Q: What are the two sequences?

A: The target is a DUF192 domain-containing protein from unclassified Candidatus Aminicenantes: MKKGIILIPLFLTLFCAGQSAKDRFIKVYFSDGFSATAELAVSDEERAQGLMFRDKLNEDQAMLFLFEVEEVHSFWMKNMRFAIDILWLDSQKRIVHLESRVPPCAKDPCPTYVPASPAAFVLEVQAGFAEKHGLRLYDRIDFVLPKISGFRSP

The starting design is a 64-residue minibinder: DPDYFLDPEEKRRKTIANLEKNIKDLREEIKALKESGEDEELIREHEEHLKEQEERLEEVRKEA

A model of the two together, with the target as the first chain:
């Protein structure tokens, strides 16, 4: 009467090692000195998921999208549950395009938001954040990136 | 414009408070990085960022 031990341990080792090691958080600093904790979106899958299906984004929370190529990166609000501000940053971490209070999109087709300039990063923050914190085009967003396996910033 | 409605002195006080918090947090983070034996370059980048925050705080305090 010894059965059922083998199935559970094998399942845990396959899932635990591969997924949680990729979640990273860094501090980002704004021109008024305010700071937020940003979740990094680095892989194609992480960037495609973004903040989809999340319930909210607090003022001190953000998502920072990392791109290996500085180019025009279009965004959409498919499967978002709340409005956000979207900040496109060049390779010198300066705001080159801003979309304020971008509404969620529940139903196809979803509009895309196309920045006016190439970007190396995109920062998503709480709706109205840019107005509240006085953020303007070419303001620098300060942050230090950790070493990320398989990623080279432009 | 939110900047239009804020008292300039209140905006300055908020900025000072933010910078003081950032400096405290960065010092703690740098200490933890050094104790964990992290990459020297990562530590140096955090130290440069700390210096920038300290310089900004000094500048903002002088604007009064």
């Amino acid at each position: 009467m010894k059965k059922g031990i083998i199935l559970i341990p094998l399942f845990l080792t396959l899932f635990c090692a591969g997924q949680s090691a990729k979640d990273r958080f860094i501090k980002v600093y704004f021109s008024d000195g305010f700071s937020a904790t940003a979740e990094l979106a680095v892989s194609d899958e992480e960037r495609a998921q973004g903040l989809m299906f999340r319930d909210k984004l607090n003022e001190d929370q953000a998502m920072l999208f990392l791109f290996e190529v500085e180019e025009v990166h279009s965004f959409w609000m498919k499967n978002m549950r709340f409005a956000i501000d979207i900040l496109w940053l060049d390779s010198q971490k300066r705001i080159v395009h801003l979309e304020s209070r971008v509404p969620p999109c529940a139903k196809d087709p979803c509009p895309t938001y196309v920045p006016a300039s190439p970007a190396a990063f995109v920062l998503e923050v709480q709706a109205g954040f840019a107005e509240k914190h006085g953020l303007r085009l070419y303001d620098r967003i300060d942050f230090v990136l950790p070493k990320i396996s398989g990623f080279r910033s432009p | 414009d939110p900047d239009y409605f804020l008292d300039p002195e209140e905006k300055r006080r908020k900025t000072i408070a933010n910078l003081e918090k950032n400096i405290k947090d960065l010092r703690e983070e740098i200490k933890a990085l050094k104790e964990s034996g992290e990459d020297e370059e990562l530590i140096r980048e955090h130290e440069e960022h700390l210096k920038e925050q300290e310089e900004r705080l000094e500048e903002v305090r002088k604007e009064a």

Q: Where is the site?

A: The binder's two helices face target strand residues Y29 and G33 to S35, the loop at S31 and D32, and a second loop running from R140 to P146. All structures and outcomes here are computed predictions, not measurements.

Q: The first substitution is I16V, in helix 1, where I16 makes no lasting target contact. Which is predicted to bind more tightly, this design or the start?

A: Neither; they look equivalent. V16 is also out of contact, and the start remains the incumbent, the best design so far.

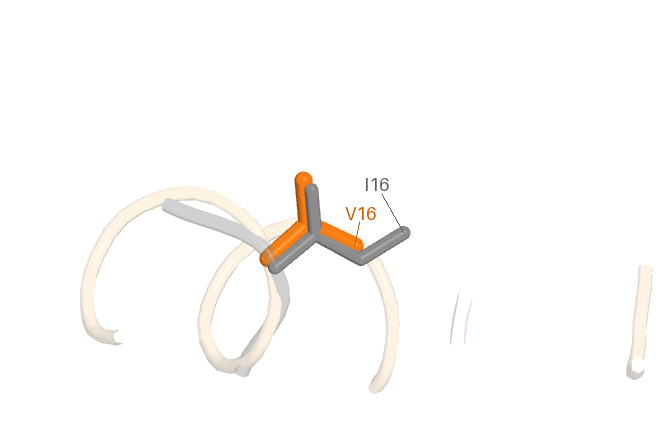
I16V, with no target residue close enough to draw; close-ups show the old side chain in gray, the new in orange and target residues in blue. Dashes in these pictures mark polar contacts in a single prediction; the discussion ignores those that don't recur across predictions.

Q: D25, in helix 1, forms a salt bridge with target K27. Is predicted binding worse or better with D25E?

A: Neither; it is unchanged. The longer acid keeps the bridge, so either length seems to serve.

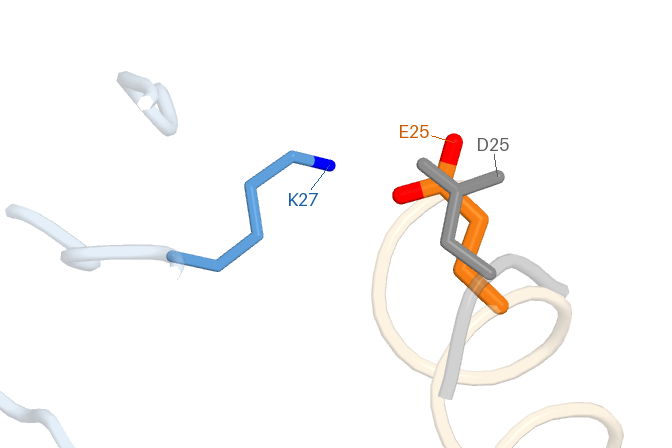
D25E beside target K27.

Q: In helix 2, L42 grazes target V144, L145 and P146, while Q53 brushes Y29 and D142. Would a design with L42W and Q53F outcompete the incumbent?

A: No, it is predicted to lose, and it has no reliable placement on the target. The larger rings may crowd the interface, but their effects cannot be separated.

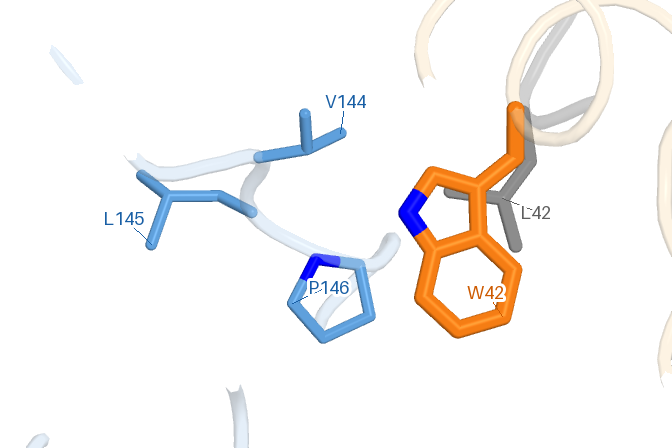
L42W beside target V144, L145 and P146.

Q: D3, in the opening loop, has no steady contact. N22, in helix 1, rests against target Y29 and hydrogen-bonds to S35 and the G33 backbone. R56, in helix 2, bonds to the S31 backbone. What would you expect from D3E, N22D and R56K?

A: Expect weaker binding, with an uncertain pose. Aspartate lacks asparagine's hydrogen-bond donor and lysine has fewer donors than arginine, so either could disturb the backbone bonds.

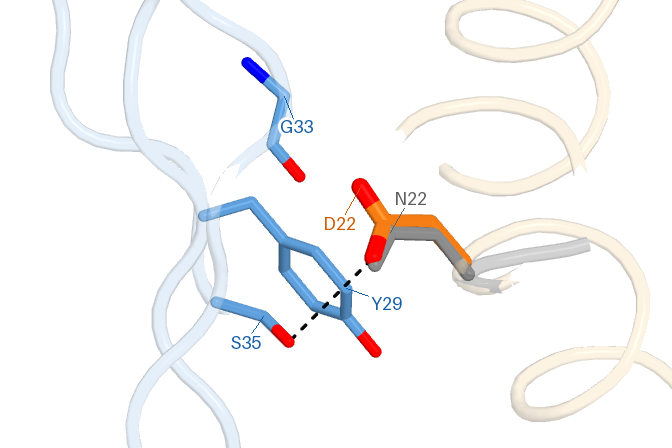
N22D beside target Y29, G33 and S35.

Q: How would binding shift with only D3E, at that noncontacting loop position?

A: It is not predicted to shift, and E3 makes no steady contact either. That points to N22D, R56K or the combination in the previous design.

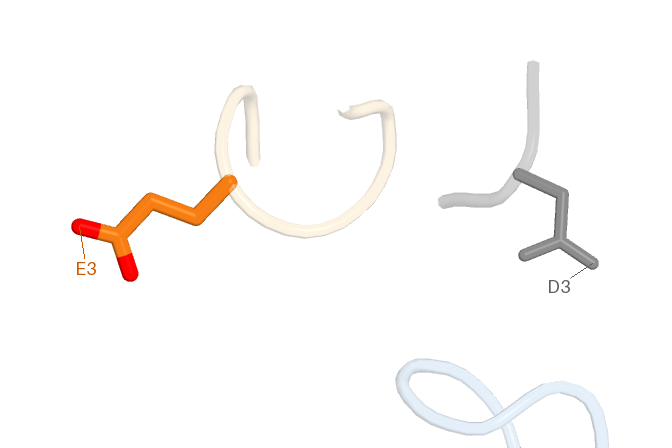
D3E, with the old binder overlaid on the new pose and no target residue near enough to draw.

Q: In helix 1, K21 sits near the similarly charged target K27, and L26 leans on Y29. R56 bonds to the S31 backbone. Which is predicted to bind more tightly, a design with K21H, L26F and R56Q or the incumbent?

A: The incumbent, by far. The new design finds no dependable pose. Glutamine may be too short to reach S31, or phenylalanine too bulky beside Y29.

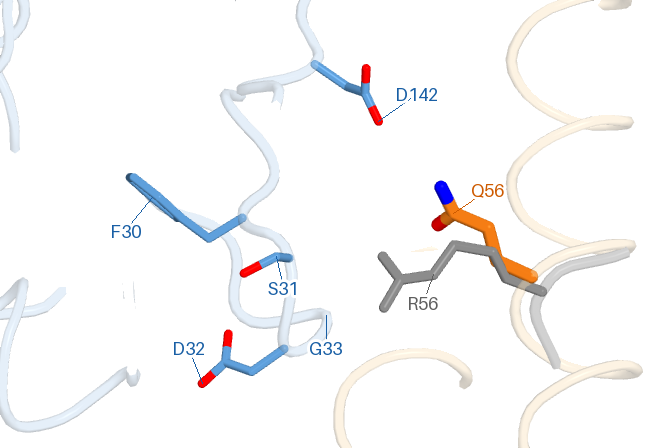
R56Q overlaid on the earlier pose, near target F30 to G33 and D142.

Q: E52, in helix 2, lies close to another acid, target D142. Is predicted binding worse or better with E52D?

A: Neither; it is about the same. The shorter side chain withdraws from D142 but gains no partner, so retreat alone seems to offer little.

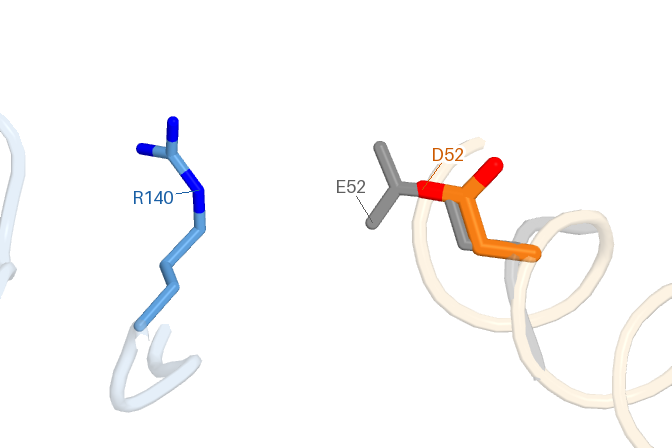
E52D beside target R140.

Q: P2, in the opening loop, has no regular target contact. Would P2D outcompete the incumbent?

A: Plausibly not; they are evenly matched in the predictions. D2 only grazes target K132, apparently too lightly to matter.

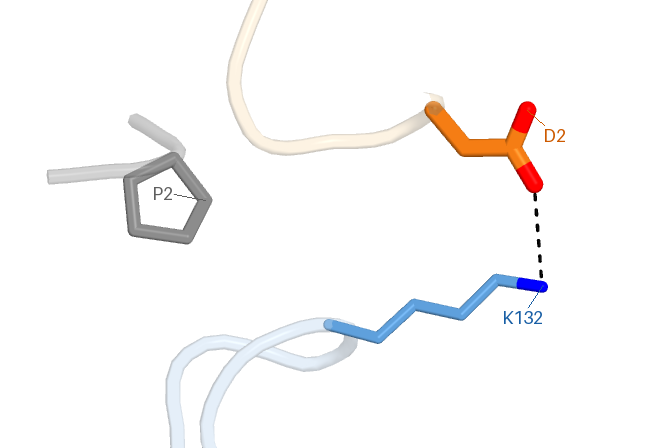
P2D beside target K132, with the old binder overlaid on the new pose.

Q: D1, at the binder's tip, has no steady contact. D25 pairs with target K27, and D39, between the helices, with K147. What would you expect from D1H, D25E and D39E?

A: Expect much weaker binding, with no trustworthy pose. D25E was tolerated alone, which implicates the other substitutions or the combination, though the contacts leave the cause unclear.

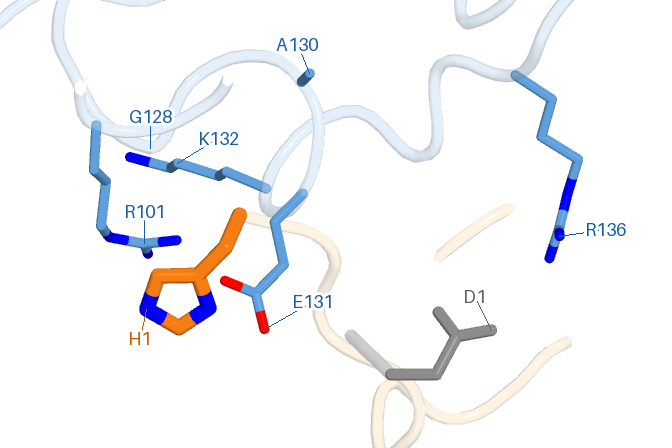
D1H overlaid on the earlier pose, near target residues including E131, K132 and R136.

Q: Q53 lightly touches target Y29 and D142. How would binding shift with Q53L alone?

A: It is predicted to weaken, and the pose becomes uncertain. A nonpolar side chain may sit poorly beside charged D142, which would also fit the design containing Q53F.

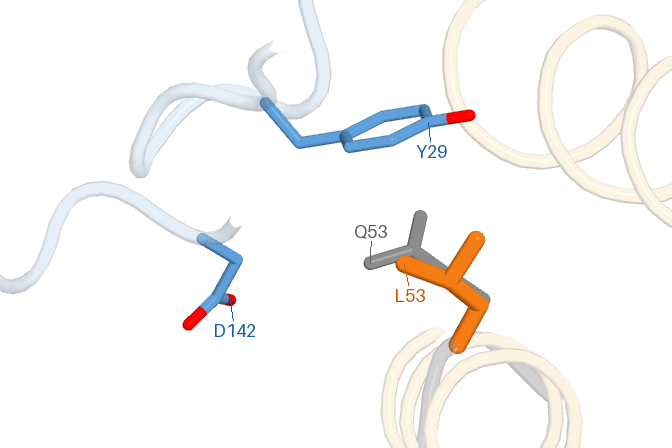
Q53L overlaid on the earlier pose, beside target Y29 and D142.

Q: Back to E52, the acid near target D142. Which is predicted to bind more tightly, the E52R design or the incumbent?

A: The E52R design, which becomes the incumbent. R52 forms a salt bridge with D142 and lies against R140 despite their shared charge. Turning repulsion into attraction is the likely gain. Binder T15 and L19 now meet target D32 and G33, while the N18–F34, N22–S35 and D25–K27 binder–target contacts disappear.

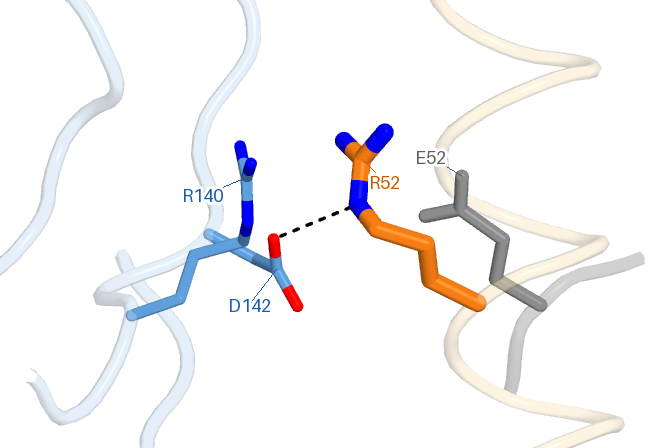
E52R beside target R140 and D142.

Q: In helix 1, L19 rests on target G33, and N22 touches Y29 and bonds to the G33 backbone. Is predicted binding worse or better with L19E and N22Q?

A: Far worse, with no convincing placement. L19E could bury a charge against the strand, and glutamine's extra length could misplace the amide.

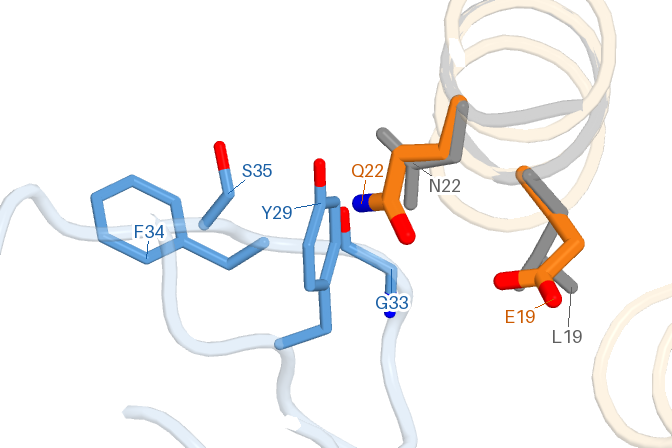
L19E and N22Q overlaid on the earlier pose, near target Y29, G33, F34 and S35.

Q: Y4, in the opening loop, touches target K132, N22 meets Y29 and G33, and E45, in helix 2, lies against V144. Would Y4W, N22I and E45Y together outcompete the incumbent?

A: No, they are predicted to lose heavily, and the pose is unresolved. Isoleucine's side chain cannot hydrogen-bond to G33, though the added bulk elsewhere may also contribute.

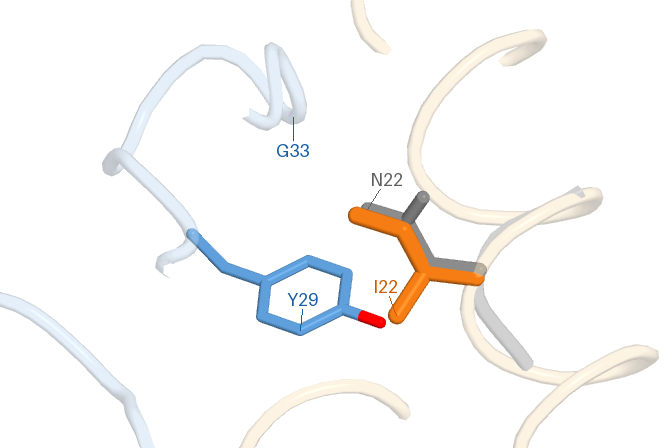
N22I overlaid on the earlier pose, beside target Y29 and G33.

Q: N18, in helix 1, bonds to the target's D32 backbone and touches G33. L42 only skims V144 and L145. What would you expect from N18L and L42Y?

A: Expect stronger binding; both substitutions enter the incumbent. L18 stays against G33, binder T15 takes over bonding to the D32 backbone, and Y42 settles onto V144 and P146. Better coverage of nonpolar surface is a plausible reason, but neither substitution can claim sole credit.

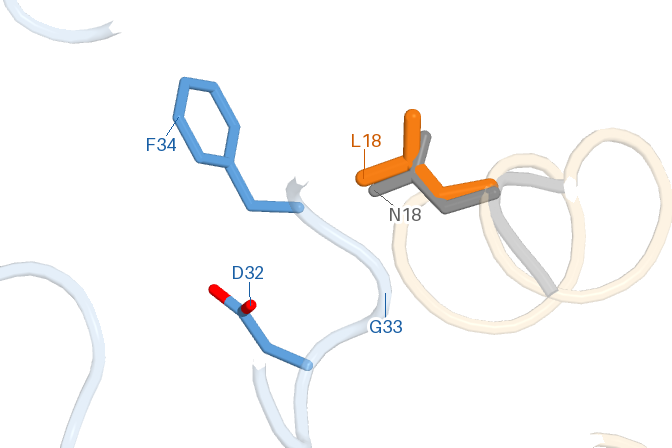
N18L beside target D32, G33 and F34.

Q: Y4 now has no steady contact, while N22 still meets target Y29 and the G33 backbone. How would binding shift with Y4W and N22I?

A: It is predicted to weaken sharply, without a reliable pose. This pair does harm even without E45Y. The lost N22 hydrogen bond is the likelier cause, though Y4W is not excluded.

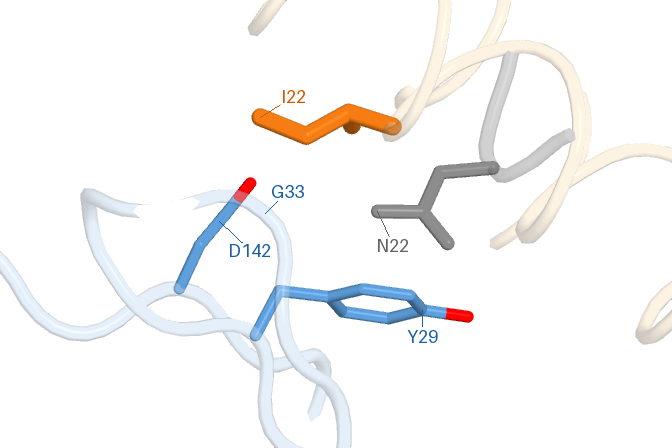
N22I beside target Y29, G33 and D142.

Q: T15, in helix 1, touches target D32 and bonds to its backbone. Y42 covers V144 and P146. Which is predicted to bind more tightly, a design with T15N and Y42W or the incumbent?

A: The incumbent. W42 adds contact with L145, and binder H49 reaches V144, but N15 touches D32 without the hydrogen bond. That loss may outweigh the extra packing, or tryptophan may fit less well.

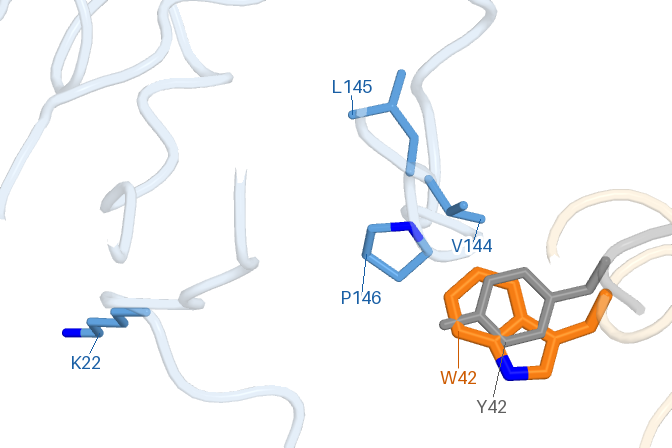
Y42W beside target K22, V144, L145 and P146.

Q: E38, between the helices, has no steady contact. E45 lies against target V144, and R52 against R140. Is predicted binding worse or better with E38D, E45R and R52Q?

A: Much worse. D38 stays out of contact and R45 still touches V144, but Q52 has no lasting partner. Binder L18 and L26 pick up target F34 and Y29, while K21 approaches the like-charged K27 and T15 stops resting against D32. Losing the positive charge near D142 may contribute, but is not isolated.

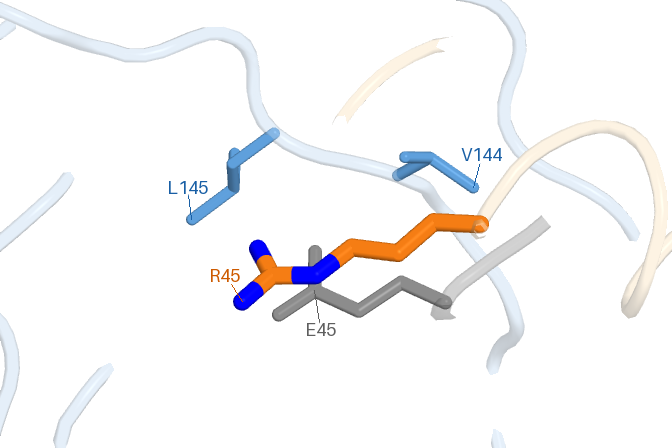
E45R beside target V144 and L145.

Q: With R52 lying against target R140, would R52Y alone outcompete the incumbent?

A: No, it is predicted to lose. Y52 touches both R140 and D142, binder Q53 bonds to D142, and H49 reaches V144, so contacts alone do not explain it. Positive charge near D142 may matter, although this incumbent shows no steady salt bridge there.

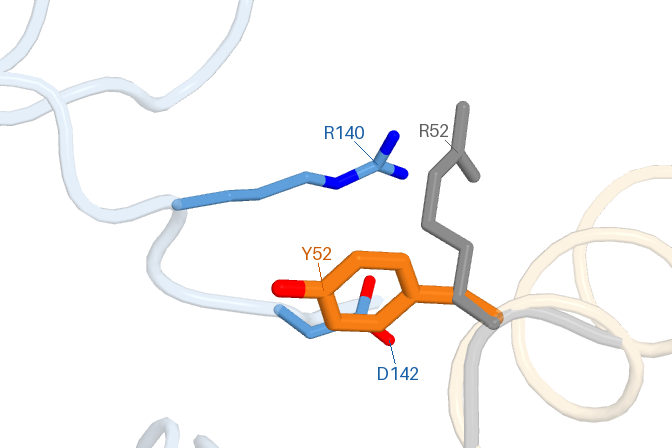
R52Y beside target R140 and D142.

Q: T15 bonds to the target's D32 backbone, E28 in helix 1 has no steady contact, and H49 in helix 2 touches Y29 and D142. What would you expect from T15S, E28V and H49L?

A: Expect stronger binding, and all three are kept. S15 retains a hydroxyl and the hydrogen bond, and V28 stays out of contact. L49 adds V144 to the old contacts, while binder L18 reaches F34. Leucine plausibly suits the nonpolar surface between Y29 and V144, though its share of the gain is unknown.

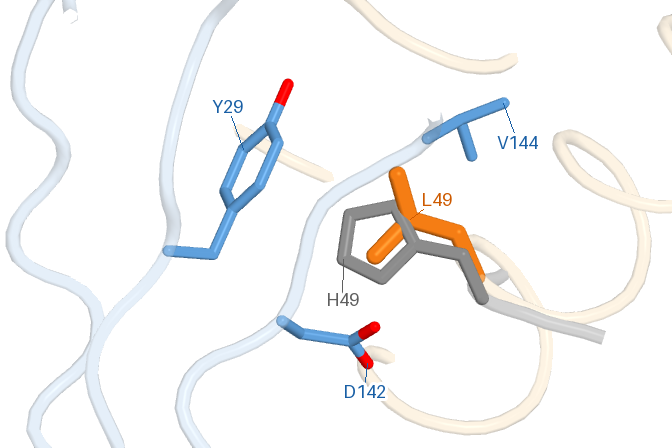
H49L beside target Y29, D142 and V144.

Q: Which design is best overall?

A: That last one, carrying T15S, N18L, E28V, L42Y, H49L and E52R. It has a confidently modelled interface and is predicted to bind far better than the start.

Its sequence is: DPDYFLDPEEKRRKSIALLEKNIKDLRVEIKALKESGEDEEYIREHEELLKRQEERLEEVRKEA

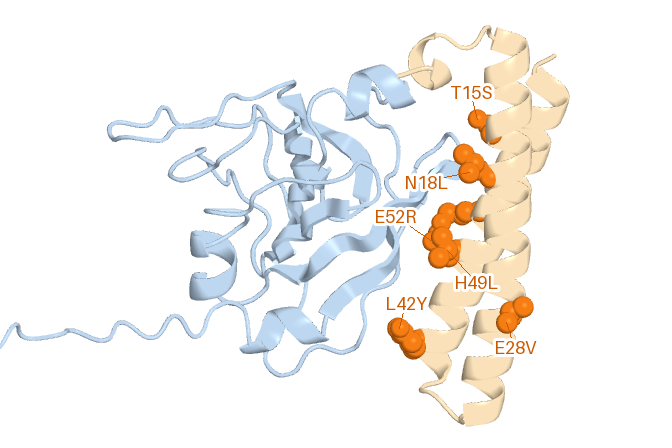
The final complex, with the target pale blue, the binder pale orange and side chains that differ from the start as orange spheres.

Q: What does this target want from a binder?

A: The predictions favor backbone hydrogen bonds combined with nonpolar packing. On helix 1, that means a small hydroxyl residue at 15 bonding to the target's D32 backbone, leucines at 18 and 19 over G33, and asparagine at 22 bonding to the G33 backbone beside Y29.

On helix 2, they favor tyrosine at 42 over target V144 to P146, leucine at 49 between Y29 and V144, and arginines at 52 and 56 for D142 and the S31 backbone. The clearest single-substitution evidence supports arginine at 52 and glutamine at 53; the other preferences are inferred from combined changes.

They argue against an acid or tyrosine at 52 and a nonpolar residue at 53. Every design replacing N22 or R56, or placing tryptophan at 42, also fares worse, though always alongside other substitutions. Small changes at noncontacting positions such as 3 and 16 offer no predicted gain.